# Nanobody mutations at a strand and helix site on a SUMO-like protein

The small ubiquitin-related modifier 2-like protein of Salvia hispanica poses a mixed chemical problem. The site combines an exposed β-strand edge, a neighbouring helix, and nonpolar side chains bordered by both acidic and basic residues. A binder must repay the cost of stripping water from all these groups.

Target sequence: MADAKIEISFKNQAGEQMYVRVKVSTEIKRLLKSYCIQKHLEYGTVDFYLEGIRVPRIGTIGQAGLKDDDIIDVVAPVFGGGPSNPSC

Starting binder, a 125-residue nanobody: DVQLVESGGGSVQAGGSLRLSCAASGKTSSISTMGWFRQAPGKEREGVAAGNRRSGSTYYADSVKGRFTVSLDNAENTVYLQMNSLKPEDTALYYCAAAAALYETDEVILFDRYWGQGTQVTVSS

All complexes here are computer models, and every outcome is a prediction rather than a measurement. Numbering is sequential along each chain, with no antibody scheme.

Initially, the binder's CDR3 loop makes the interface. Its E107, I109 and F111 form backbone hydrogen bonds with target K23, R21 and Y19, respectively, while L110 lies between strand and helix. Each variant mutates the reference, meaning the best design so far, and is compared with it.

## Variant 1

With Y to T at position 103 and E to I at position 107, the design ranks far worse. No reliable pose emerges. Binder Y103 had rested on target S34 and Q38, and E107 had paired with target R30. Isoleucine cannot form that salt bridge, although either mutation could be responsible.

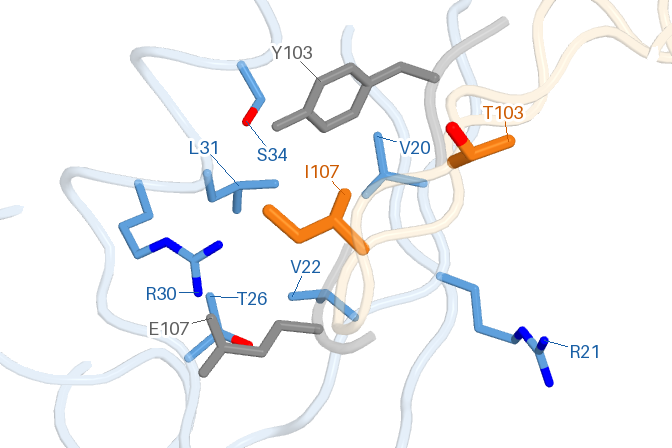
E to I at position 107 and Y to T at position 103 near target T26, R30 and S34, with old side chains gray, new ones orange and target residues blue. The close-ups each come from a single predicted structure, whose polar contacts are dashed; the text follows the consensus of the predictions, so the two can differ.

## Variant 2

S to F at position 32 and D to N at position 112 have a large positive predicted effect. In CDR1, F32 grazes target R21, where serine had no lasting contact. N112 sheds a charge but still only brushes target Q17. Elsewhere, binder T33 gains a hydrogen bond to target R21, Y103 reaches target I37, and L110 reaches target F10. The loops may settle more closely, but neither mutation can be credited alone. This becomes the reference.

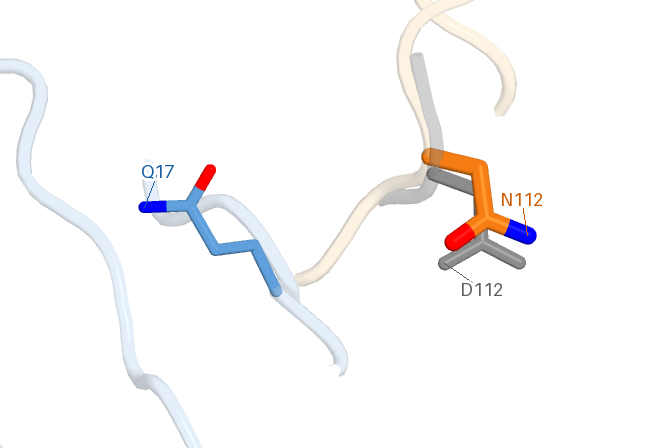
D to N at position 112 beside target Q17.

## Variant 3

The variant with Y to I at position 103 and R to S at position 113 ranks much worse. I103 keeps target Q38 but loses S34 and I37. S113 still meets target Y19 but cannot replace arginine's salt bridge to target E7, a plausible source of the penalty.

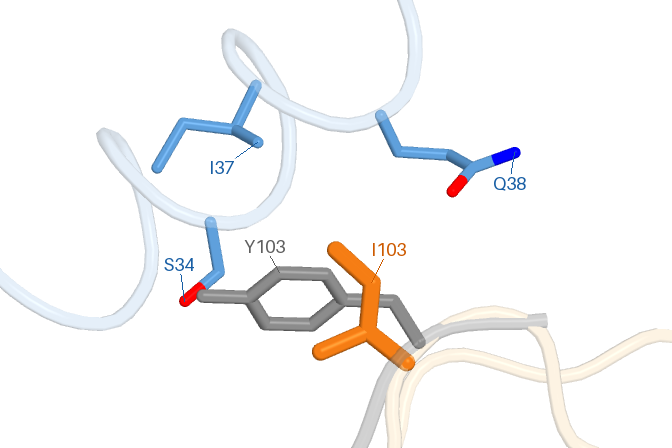
Y to I at position 103 with target S34, I37 and Q38.

## Variant 4

For L to M at position 102 and F to L at position 111, the predicted effect is strongly negative. M102 retains the contact with target M18. L111 preserves the backbone bond to target Y19 but gives up packing against target E7 and V20, suggesting that leucine covers the strand less well than a flat ring.

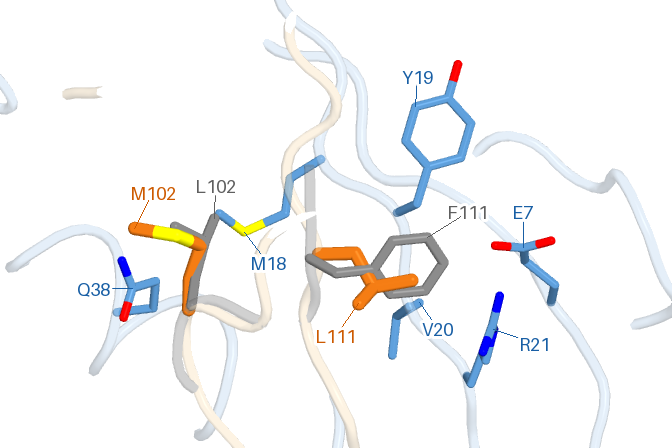
F to L at position 111 and L to M at position 102 with target E7, M18, Y19 and V20.

## Variant 5

Combining L to F at position 110 with R to H at position 113 ranks far worse. F110 adds target Y35 to leucine's contacts, but binder Y103 loses target S34 and I37, perhaps through crowding. Histidine, shorter than arginine and mostly uncharged, forfeits the bridge to target E7.

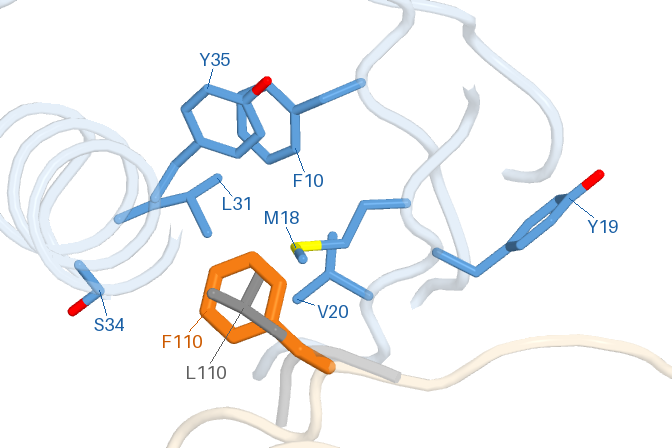
L to F at position 110 among target F10, M18, V20 and Y35.

## Variant 6

Y to F at position 103 and R to K at position 113 leave the ranking about the same. F103 keeps tyrosine's helix contacts, and K113 keeps both the bridge to target E7 and the packing against Y19. The hydroxyl at 103 appears dispensable, and lysine seems an adequate cation at 113. The reference stays.

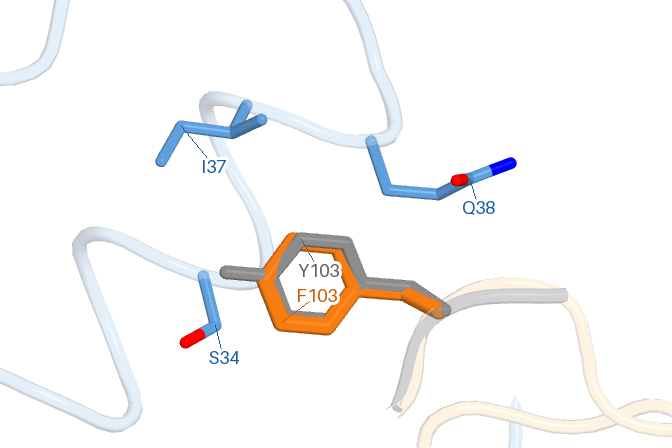
Y to F at position 103 against target S34, I37 and Q38.

## Variant 7

Y to G at position 103 and F to N at position 111 carry a large negative predicted effect. The complex cannot be modelled with confidence. One ring had lain against the target's helix and the other across its strands, so removing both probably sacrifices too much buried surface.

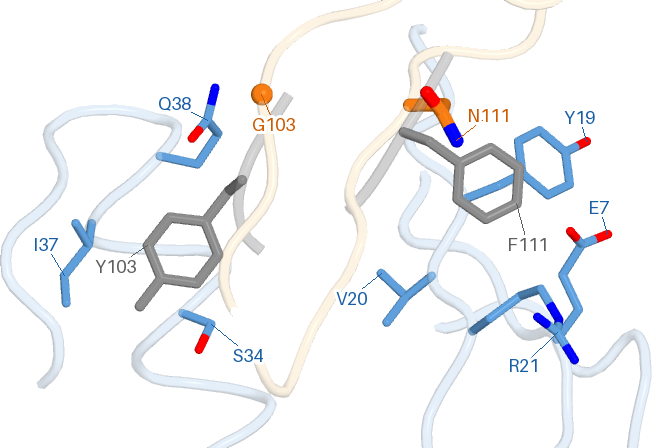
F to N at position 111 and Y to G at position 103 near target Y19, R21, S34 and Q38.

## Variant 8

With A to D at position 99 and V to I at position 108, the design ranks better. Alanine had no stable contact, whereas D99 forms a salt bridge with target R21, despite lying near the like charge of target E7. I108 extends valine's packing from target L31 to T26 and R30. Either gain may outweigh the loss of the extra contacts that binder T33, Y103 and L110 made in variant 2. Both mutations enter the reference.

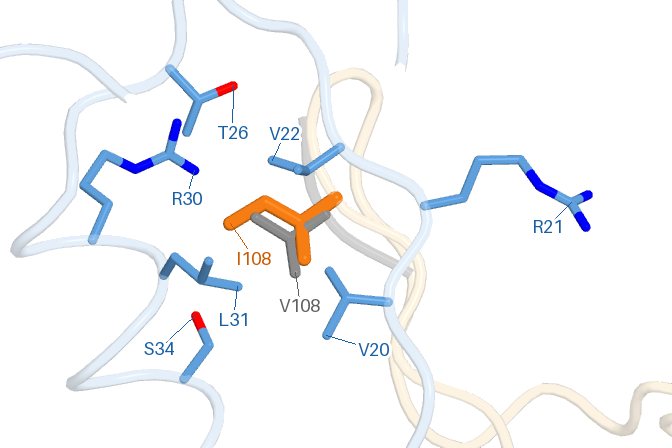
V to I at position 108 near target T26, R30 and L31.

## Variant 9

The predicted effect of S to T at position 55 and E to D at position 107 is neutral. Position 55, in CDR2, makes no persistent target contact with either residue. D107 retains the backbone bond to target K23 and the bridge to R30, and adds a hydrogen bond to target T26 without evident benefit.

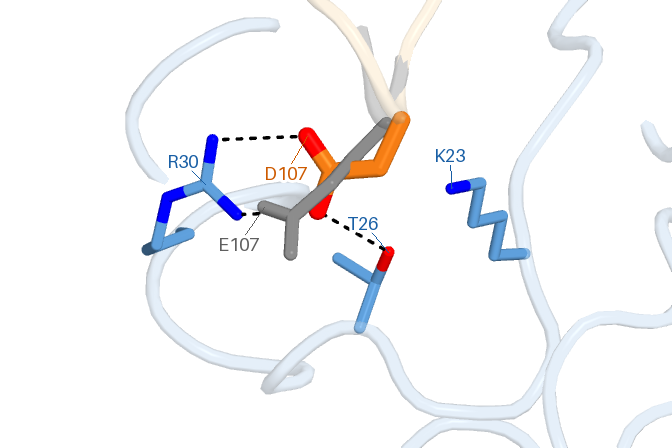
E to D at position 107 with target K23, T26 and R30.

## Variant 10

N to D at position 52, together with E to D at position 107, ranks level with the reference. The added CDR2 charge finds no steady partner. D107 again pairs with target R30, so the shorter acid appears sufficient.

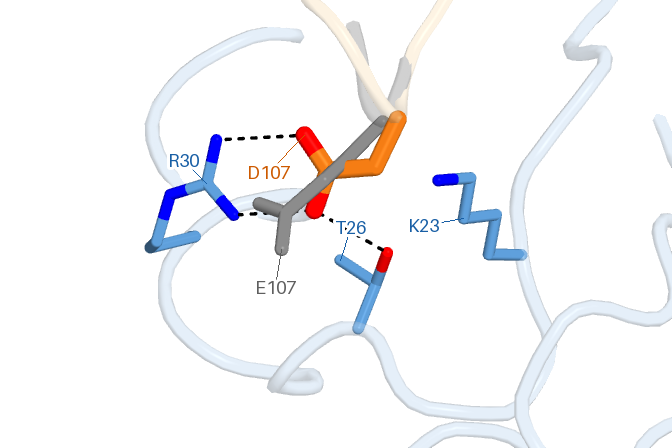
Target K23, T26 and R30 around E to D at position 107.

## Variant 11

Pairing A to V at position 100 with E to D at position 107 has little predicted effect. Although it belongs to CDR3, position 100 engages the target with neither side chain, and D107 repeats its earlier contacts. None of the mutations in variants 9 to 11 is kept.

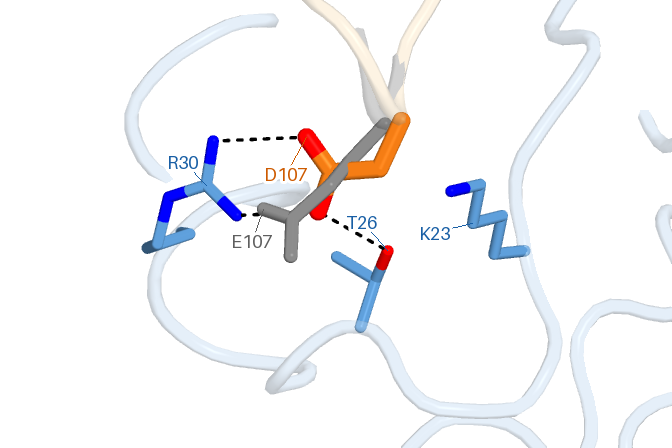
E to D at position 107 beside target K23, T26 and R30.

## Variant 12

Y to F at position 103 plus L to D at position 110 ranks far worse. D110 hydrogen-bonds to target S34 but abandons leucine's packing against target M18 and V20, and F103 loses its hold on the helix. Since F103 is tolerated in variant 6, a carboxylate in this nonpolar groove is the likelier cause.

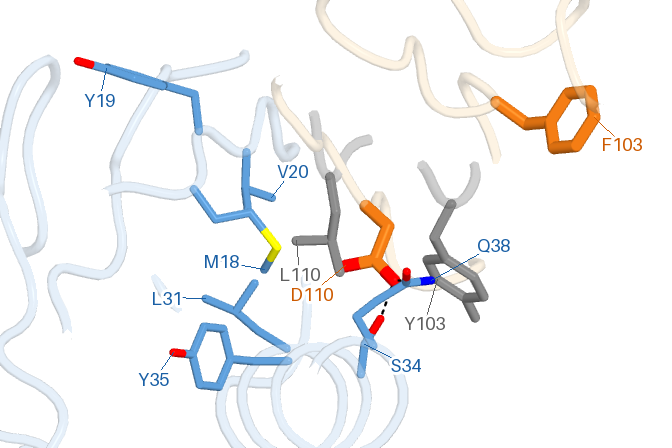
L to D at position 110 and Y to F at position 103 with target M18, V20, S34 and Q38.

## Variant 13

F to S at position 32 and D to P at position 106 give a negative predicted effect. Restoring serine removes the packing that F32 now makes against target R21. P106 forms a backbone hydrogen bond to target K5, where aspartate only skimmed target K5 and K23. The result fits a useful role for F32, though proline may also strain the loop.

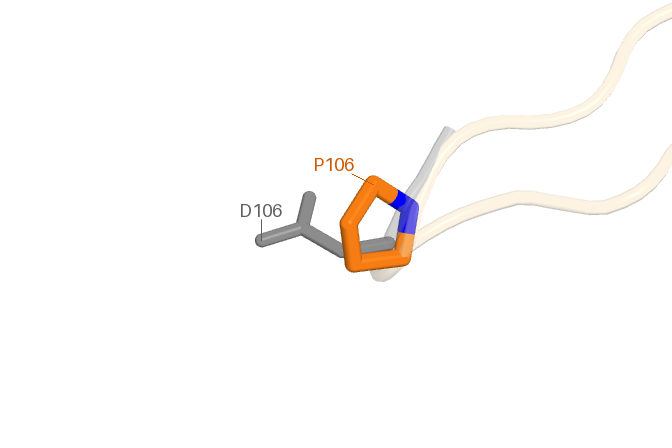
D to P at position 106, with no target residue near enough to be drawn.

## Variant 14

With Y to S at position 103 and I to L at position 108, the ranking is essentially unchanged. S103 hardly reaches target Q38. L108 keeps target L31 and exchanges T26 and R30 for V20, V22 and S34, while binder L102 picks up target Q38. Either the ring at 103 matters little or this repacking compensates. The reference is retained.

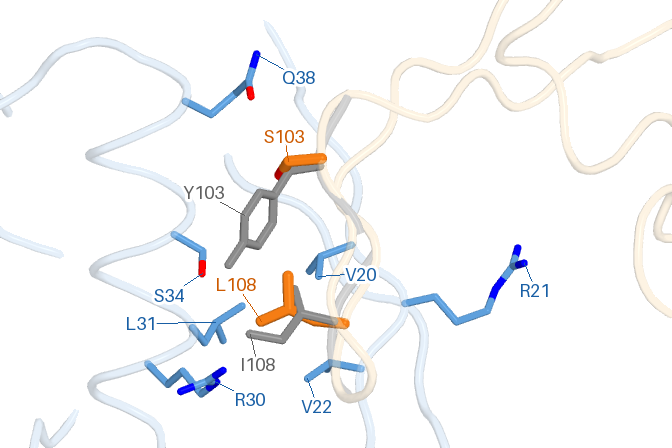
I to L at position 108 and Y to S at position 103 with target V20, V22, L31 and Q38.

## Variant 15

L to K at position 110 and R to G at position 113 make the design rank much worse. No dependable pose is found. Lysine would bring a charge to the groove by target M18 and V20, and glycine cannot pair with target E7. Either could destabilize the complex.

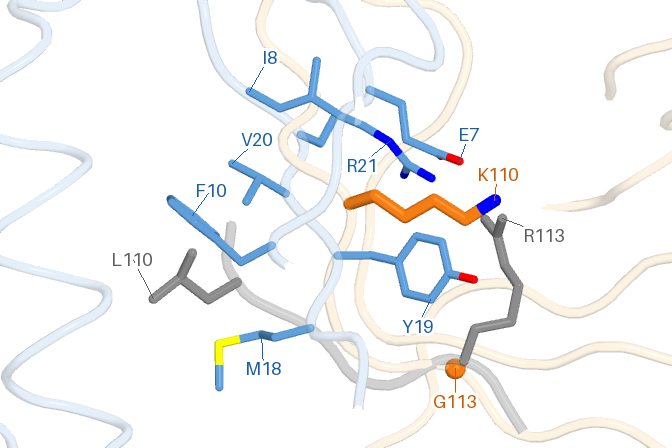
L to K at position 110 and R to G at position 113, laid onto the reference pose near target E7, M18, Y19 and V20.

## Variant 16

The predicted effect is large and negative for I to E at position 108 with N to S at position 112. Neither new residue holds a target contact, the pose shifts, and binder Y103 and L110 both lose target S34. Asparagine had only grazed target Q17, so the loss of isoleucine's nonpolar packing by target L31 is the more probable explanation.

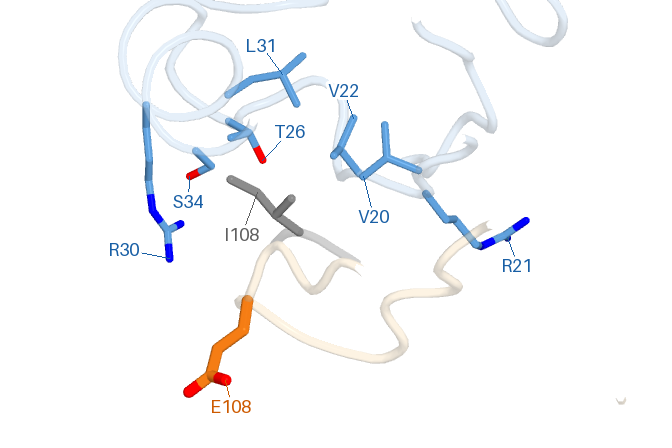
I to E at position 108 near target T26, R30 and L31.

## Variant 17

L to M at position 102 and R to D at position 113 rank far worse than the reference. M102 only brushes target M18, against which leucine had packed. D113 still meets target Y19 but replaces E7's positive partner with an acid. Removing arginine's like charge from beside target R21 apparently does not compensate.

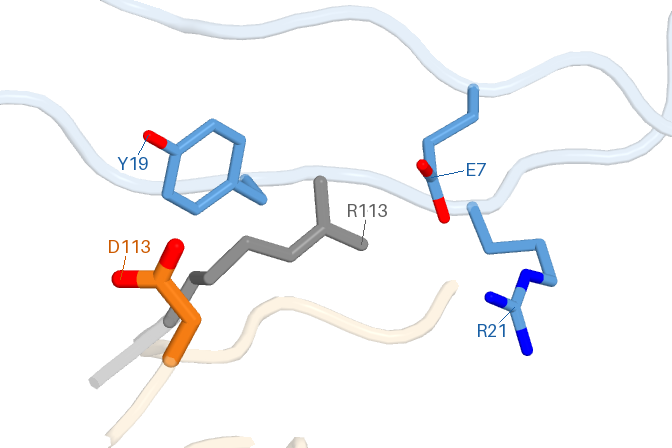
R to D at position 113 with target E7, Y19 and R21.

## Variant 18

For L to F at position 110 and F to Y at position 111, the predicted effect is strongly negative. F110 adds target F10 and Y35, but binder L102 loses target M18 and Y103 loses target S34. Y111 keeps its backbone bond yet no longer packs against target E7. As in variant 5, extra bulk at 110 may displace its neighbours, though the new hydroxyl could contribute.

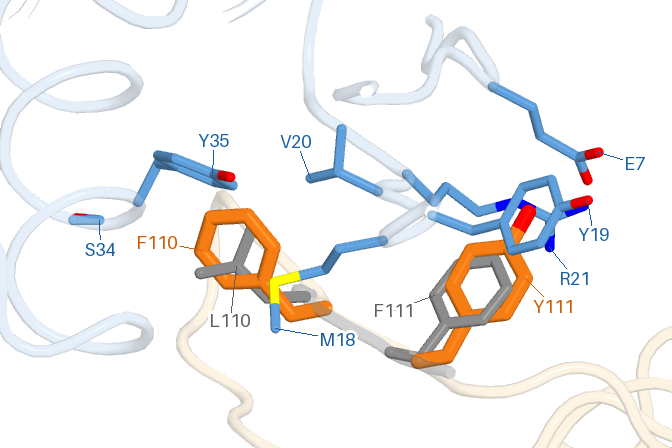
L to F at position 110 and F to Y at position 111 with target E7, M18, Y19 and Y35.

## Final design and site preferences

Variant 8 is the best overall and ranks far better than the start, with a confidently modelled interface. It carries S to F at position 32, A to D at position 99, V to I at position 108 and D to N at position 112.

Final sequence: DVQLVESGGGSVQAGGSLRLSCAASGKTSSIFTMGWFRQAPGKEREGVAAGNRRSGSTYYADSVKGRFTVSLDNAENTVYLQMNSLKPEDTALYYCAADAALYETDEIILFNRYWGQGTQVTVSS

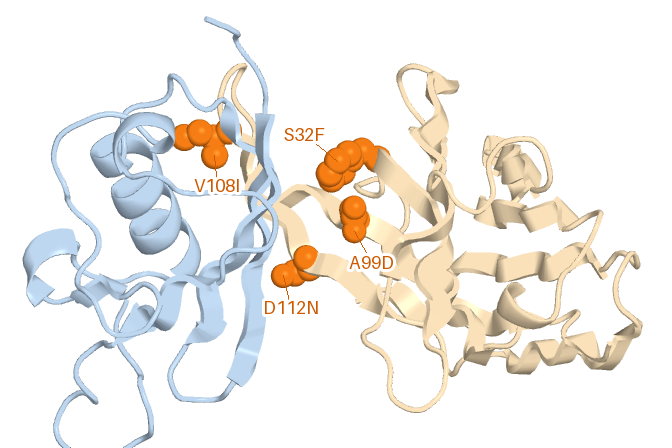
The whole final complex, with the target pale blue, the binder pale orange and side chains that differ from the start as orange spheres.

Because mutations come in pairs, individual preferences remain inferences. The predictions favor a CDR3 whose backbone at 107, 109 and 111 pairs with the target strand. They favor isoleucine or leucine at 108 by target L31, leucine at 110 against target M18 and V20, and phenylalanine at 111 over target Y19 and R21.

Around this core, the models prefer complementary charges: either acid at 107 for target R30, and arginine or lysine at 113 for target E7. Target R21 appears well served by an acid at 99 and a ring at 32. Position 103 can be more permissive, while the changes tried at 52, 55 and 100 offer no predicted gain.

The predictions argue against charged residues at 108 or 110, an aromatic ring at 110, replacing F111, and losing the positive charge at 113.